# Mutating a nanobody against ribosomal protein L30

The target was bacterial 50S ribosomal protein L30: MTKTTTGKGMGKMVRVTQVRSAIGGTTRQRESLRGLGLRRIGASAIVQDNPANRGLIRRVQHLLAVEE

The starting nanobody, numbered sequentially along its chain: QVQLVESGGGSVQAGGSLRLSCAASGSTSSIVAMGWFRQAPGKEREGVAALNVGSGNTYYANSVKGRFTVSLDNAKNTVYLQMNSLKPEDTALYYCAAFVTSYYSSPGVSFLDYWGQGTQVTVSA

This is the structural model for those sequences.
Amino acid sequence: MTKTTTGKGMGKMVRVTQVRSAIGGTTRQRESLRGLGLRRIGASAIVQDNPANRGLIRRVQHLLAVEE
Amino acid sequence: QVQLVESGGGSVQAGGSLRLSCAASGSTSSIVAMGWFRQAPGKEREGVAALNVGSGNTYYANSVKGRFTVSLDNAKNTVYLQMNSLKPEDTALYYCAAFVTSYYSSPGVSFLDYWGQGTQVTVSA
Repeated sequence: MTKTTTGKGMGKMVRVTQVRSAIGGTTRQRESLRGLGLRRIGASAIVQDNPANRGLIRRVQHLLAVEE
Repeated sequence: QVQLVESGGGSVQAGGSLRLSCAASGSTSSIVAMGWFRQAPGKEREGVAALNVGSGNTYYANSVKGRFTVSLDNAKNTVYLQMNSLKPEDTALYYCAAFVTSYYSSPGVSFLDYWGQGTQVTVSA
């Protein structure tokens, strides 16, 4: 069985983990984490690879570990 | 280590329903998402539905939206796939997957996937 690179079905998904604190960050950064479903260090989620989620990831990329 | 046990597959006529179950055991606190995938003969495996454990957010393939529902019973560490209005094209081997992230491991984050053995769903016209 091979992994699909096209992400058929649900489409391509991205795995994100919050690895740094949002303390001292901006409201926009905290909202971006909330949009990704991340609430604290160690939280993880899968999200769809679309422009909206990529924007969220970019805004808090310094707080995340990202697996594509 | 996570072990996944699938059940609930079988044969039904088009228009029928089935409910798949996937019980997780082992180091289940590290599971961040669970999902269902399927592979029909001659086709590539495709993602059918997934659920984030923390947020409860769900995702579905367009081909199953409105017909399938993924849900989680946290107390039992069991994910379900309710499949309604089944069509012959839903015939496939259905796999459960658990997506694990370990923040504890050096160097920082480990991304691991665990898979069940699969359960057959056959939908006759």

All structures and binding outcomes here are computer predictions, and none was measured in the lab.

Step 1. G54F and T101Y together made a far poorer predicted binder than the starting design, which remained the template. G54 in CDR2 had made no consistent contact, while T101 in CDR3 had rested against the target's T17 and S44. The variant had no reliable docked position. Two added aromatic rings may have crowded the interface, though either could have been responsible.

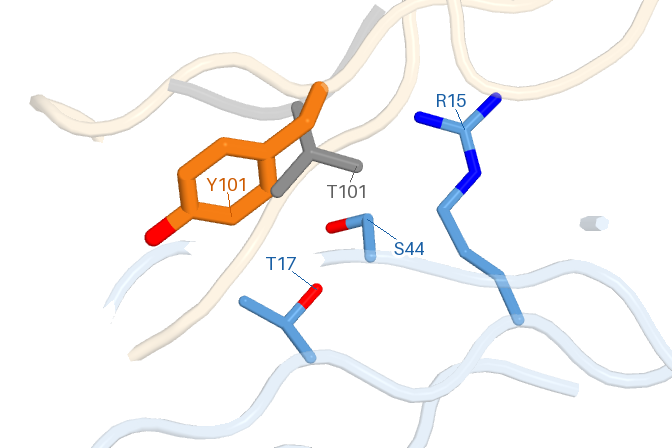
T101Y near the target's R15, T17 and S44, with the old side chain in gray, the new one in orange and target residues in blue. Here and below, any dashes link polar atoms that lie close in one sampled model; the text counts only contacts that most of the models share.

Step 2. With F99I and D113S, both in CDR3, the nanobody was a much poorer predicted binder. F99 had leaned on R15, in a strand of the target, and D113 had formed a salt bridge with that same arginine. Serine cannot supply the negative charge, and isoleucine lacks the flat ring. Disturbing both partners of R15 may explain why no convincing complex emerged.

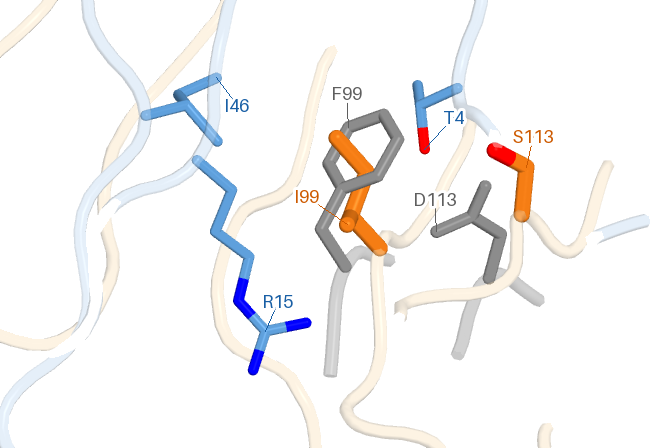
F99I and D113S with the target's R15 and I46.

Step 3. Pairing Y59N with T101Q gave a far poorer predicted binder, with no dependable binding arrangement. Y59 in CDR2 had covered the target's M13, I46 and Q48 and hydrogen bonded to the backbone of I46. Asparagine is probably too short and polar to do both jobs, although the longer side chain at binder position 101 may also have mattered.

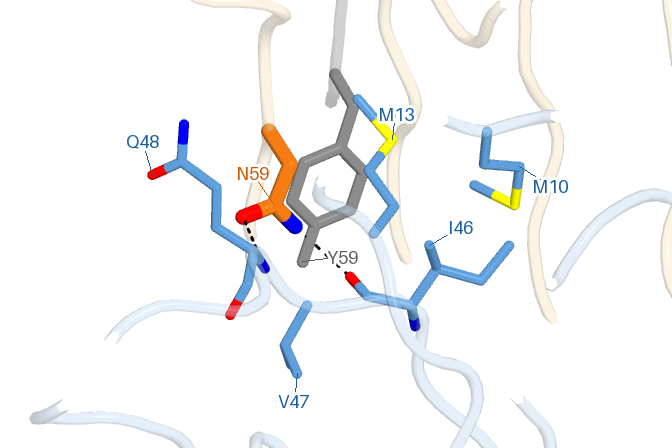
Y59N beside the target's M13, I46 and Q48.

Step 4. G54Y and Y59Q, both in CDR2, also produced a much poorer predicted binder, which could not be placed on the target with confidence. Glutamine reaches farther than asparagine but still lacks tyrosine's broad face for the target's M13 and I46. Replacing G54 could separately have strained the loop, since glycine allows backbone angles that other residues resist.

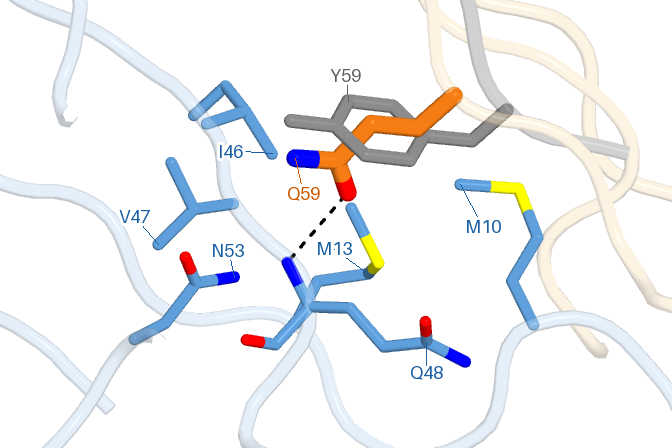
Y59Q with the target's M13, I46, V47 and Q48.

Step 5. The combination of N52L and T101P was a far poorer predicted binder. N52 in CDR2 had touched the target's A45 and hydrogen bonded to the backbone of I46. Leucine is similar in size, but its side chain cannot form that bond, and proline restricts the CDR3 backbone. Either could account for the lack of a trustworthy docking.

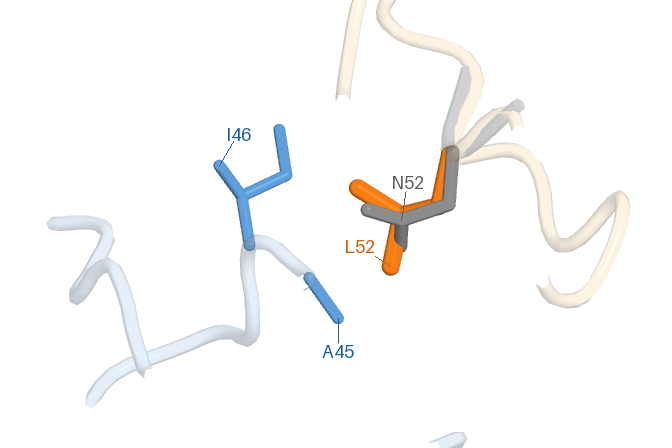
N52L next to the target's A45 and I46.

Step 6. T101V and D113F left the nanobody a much poorer predicted binder, again without a well-defined complex. Valine keeps threonine's shape beside the target's T17 and S44 but drops its hydroxyl. Phenylalanine removes the charge that had paired with the target's R15. That was the more drastic chemical change, though the two effects could not be separated.

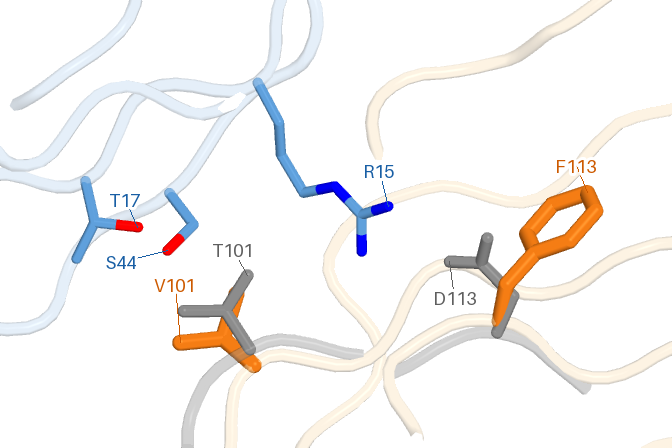
D113F and T101V with the target's R15, T17 and S44.

Step 7. A50F in CDR2 and Y103I in CDR3 made a poorer predicted binder. A50 had touched only the target's M10, and phenylalanine reached M13 and I46 as well. However, the binder's F37 and G47 lost their hold on M10, and Y59 lost its backbone hydrogen bond, suggesting that the ring wedged the surfaces apart. Y103 had lain against the target's V19, I41 and G42 and hydrogen bonded to the V19 backbone, whereas isoleucine only grazed T17 and G42.

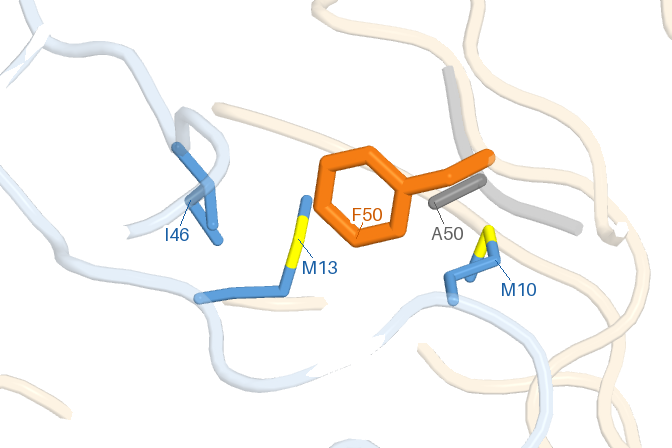
A50F among the target's M10, M13 and I46.

Step 8. A far poorer predicted binder came from V32K and T101L, and its position on the target was uncertain. V32 in CDR1 and T101 had both sat against the target's S44. A long, charged lysine and a bulkier leucine may have been too much for the space around that small residue. The starting design was still the template.

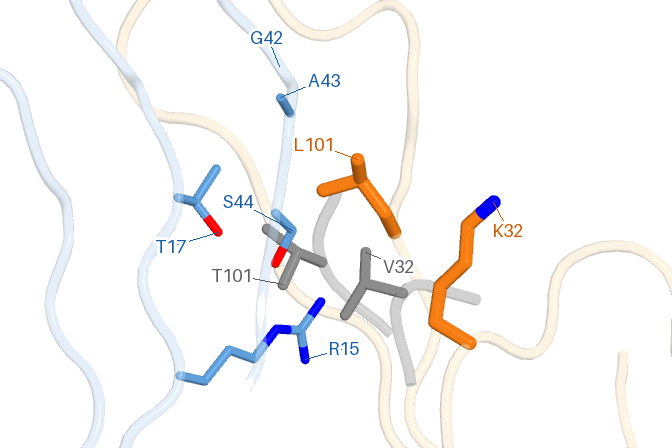
T101L and V32K around the target's T17, G42 and S44.

Step 9. S106P and F111N, both in CDR3, gave a better predicted binder, which became the template. F111 had contacted the target's R15, A65, V66 and E67, but asparagine made no lasting contact, and neither serine nor proline made one at 106. Instead, the nanobody shifted. Its T101 left the target's T17 and S44 and joined S102 in hydrogen bonding to the target's E67, while F99 came off R15. The new bonds may explain the gain, perhaps helped by proline stiffening the loop.

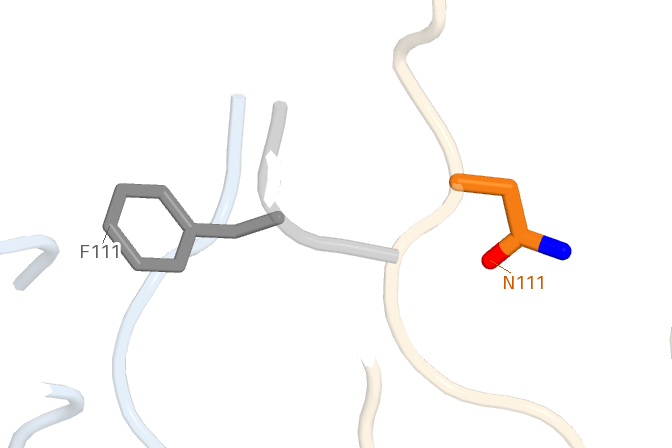
The F111N mutation in close-up.

Step 10. Adding A33S and Y103G to this template resulted in a much poorer predicted binder with no credible docking. A33 in CDR1 had touched the target's I46, a nonpolar neighbor with little to offer a serine hydroxyl. Y103 had been resting on the target's T17 and V19. Glycine removed that side chain entirely and probably loosened CDR3 too.

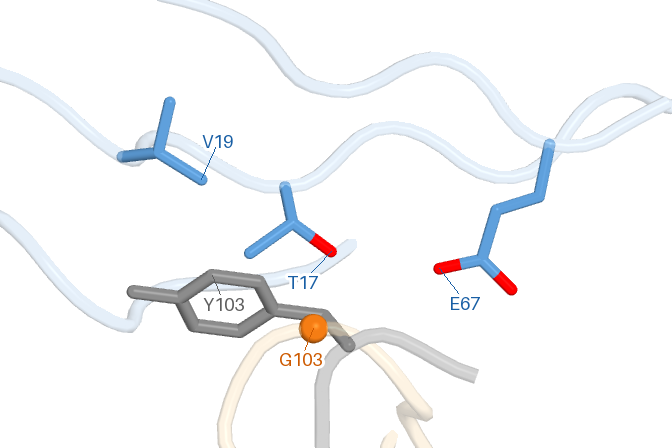
Y103G with the target's T17, V19 and E67.

Step 11. The nanobody carrying N52V and D113R was a far poorer predicted binder and found no clear place on the target. Valine could not reproduce the hydrogen bond from N52 to the backbone of the target's I46. Arginine at 113 set a positive charge where aspartate had paired with the target's R15, plausibly turning attraction into repulsion.

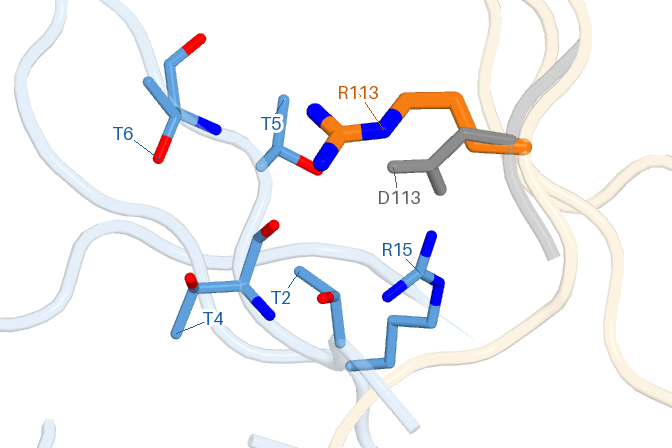
D113R near the target's T4, T5 and R15.

Step 12. Y103E and S110G, both in CDR3, yielded a much poorer predicted binder. Glutamate kept none of tyrosine's contacts with the target's T17 and V19, and position 110 had no regular partner before or after. The hydrogen bonds from the binder's T101 and S102 to the target's E67 also disappeared. A carboxylate is likely a poor match for V19 and may have repelled E67, while glycine may have made the loop more mobile.

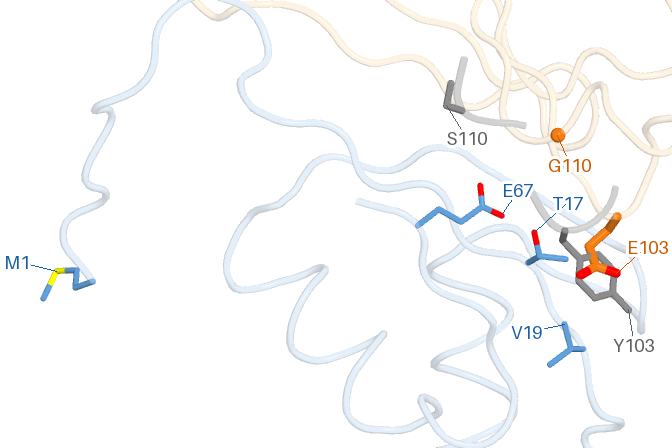
Y103E and S110G with the target's T17, V19 and E67.

Step 13. With Y104I and L112V in CDR3, the result was a far poorer predicted binder whose docking was unresolved. In the template, Y104 had touched the target's G42 and hydrogen bonded to its backbone, and L112 had lain along the target's R15. Both replacements are shorter and branch close to the backbone, so they may have fallen short of those partners or reshaped the loop.

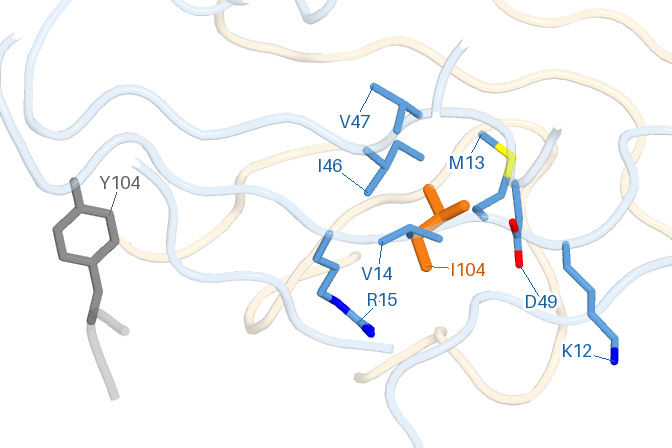
Y104I with the target's M13, R15, I46 and V47.

Step 14. P107S and N111W made a better predicted binder, and both were carried forward. CDR3 position 107 stayed clear of the target. At 111, where asparagine had no steady partner, tryptophan spread across the target's R15, S44, I46 and E67. Its large ring suits both an arginine and a nonpolar isoleucine, making it the likelier contributor, although it was not tested alone.
The nanobody shifted again: F99 reached the target's I46, V109 met T17, and framework E46 hydrogen bonded to the G9 backbone. Y59 and V100 gave up their hydrogen bonds to the target.

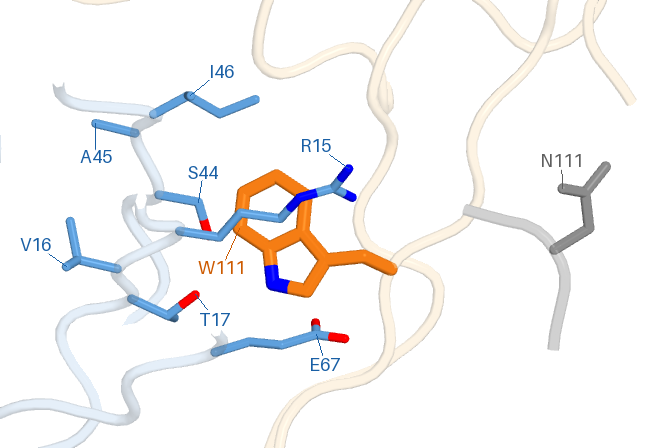
N111W with the target's R15, S44, I46 and E67.

Step 15. N57S and D113G turned the new template into a much poorer predicted binder that lacked a reliable fit. N57 in CDR2 had made no persistent contact, whereas D113 had kept its salt bridge to the target's R15 through both shifts. Losing that charge pair is the more obvious explanation, though N57 might have helped shape its own loop.

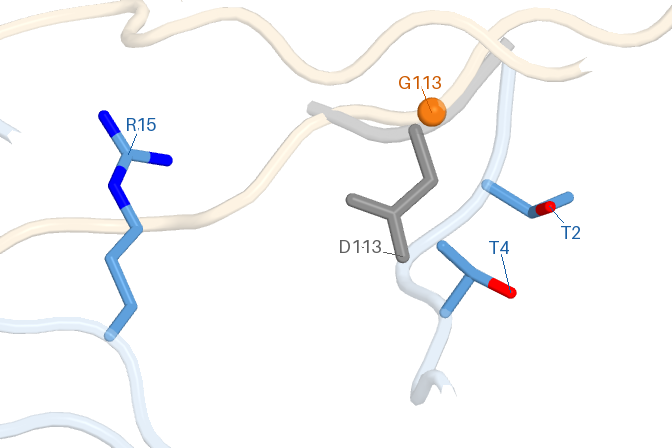
D113G beside the target's T2, T4 and R15.

Step 16. A better predicted binder followed from A50V and T101A, and it took over as the template. Valine at 50 kept the contact with the target's M10 and added M13, while framework A61 also gained M10. It seems to have filled space between the methionines without the disruption seen with phenylalanine in step 7. T101 had by now only brushed the target's T17 and S44, and alanine still brushed S44, so trimming it gave up little contact. Neither mutation was tested separately.

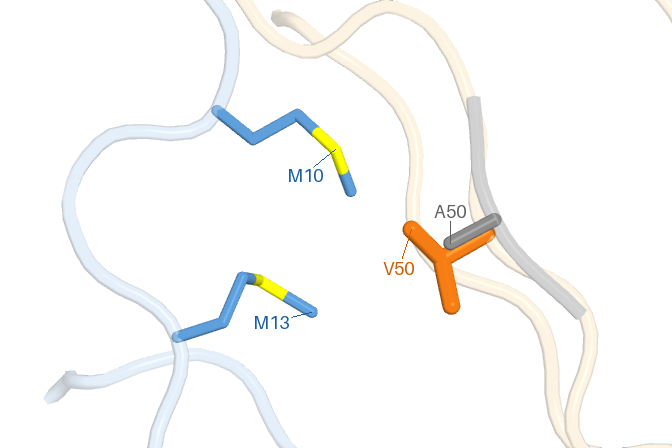
A50V beside the target's M10 and M13.

Step 17. F99L combined with D113V was a poorer predicted binder, so the template was kept. Leucine retained the contact F99 had with the target's I46 and added R15, but valine lost the salt bridge and found no replacement. Elsewhere, the binder's A33 left I46, V50 left M13, and N52 traded its contact with A45 for one with I46. Extra nonpolar contact with R15 apparently could not offset these losses.

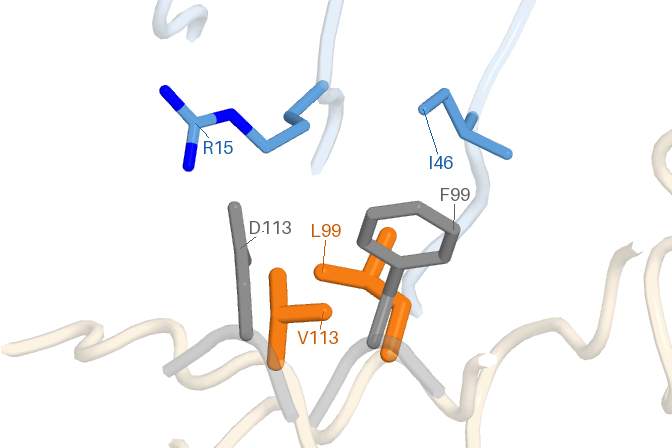
F99L and D113V with the target's R15 and I46.

Step 18. Y103F and D113G produced a far poorer predicted binder. Y103 had been touching the target's V19, I41 and G42, and phenylalanine retained only V19, hinting that the hydroxyl helped seat the ring. Glycine at 113 lost the salt bridge to the target's R15, as valine had, so the drop could not be assigned to the missing hydroxyl alone.

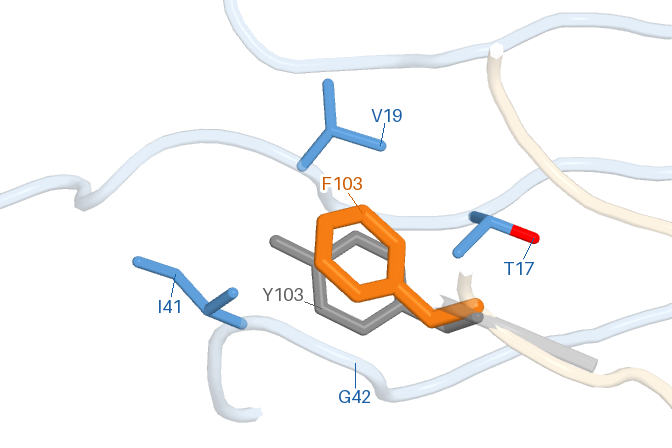
Y103F with the target's V19, I41 and G42.

The best design overall came from step 16. It carried A50V, T101A, S106P, P107S and F111W relative to the start, and was a far better predicted binder with a confidently modelled interface.

Its sequence was: QVQLVESGGGSVQAGGSLRLSCAASGSTSSIVAMGWFRQAPGKEREGVAVLNVGSGNTYYANSVKGRFTVSLDNAKNTVYLQMNSLKPEDTALYYCAAFVASYYSPSGVSWLDYWGQGTQVTVSA

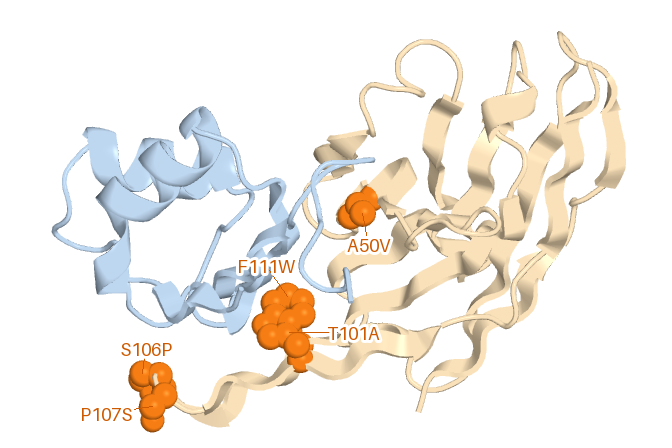
The whole final complex, with the target in pale blue, the binder in pale orange and side chains that differ from the start as orange spheres.

What did this target want from a binder? Because mutations came in pairs, each preference is an inference. Around the target's R15 and I46, the predictions favored an acidic side chain and broad nonpolar cover: D113 pairing with R15, W111 spanning R15, S44 and I46, and F99 and A33 against I46. Every variant that replaced D113 was a poorer predicted binder.

Along the target's M10, M13 and the strand from S44 to Q48, the predictions favored modest nonpolar residues at binder positions 32 and 50, tyrosine at 59, and asparagine at 52 to hydrogen bond with the I46 backbone. Framework E46 and G47 held the backbone of the target's G9 and M10. At the target's V19, I41 and G42, the favored partner was Y103, with P106 also touching V19 and V109 on nearby T17.

The predictions argued against removing or reversing the charge at 113, replacing the tyrosines at 59 and 103, making 52 nonpolar, or adding bulk at 32, 54 or 101. At 50, they favored the small increase to valine over an aromatic ring.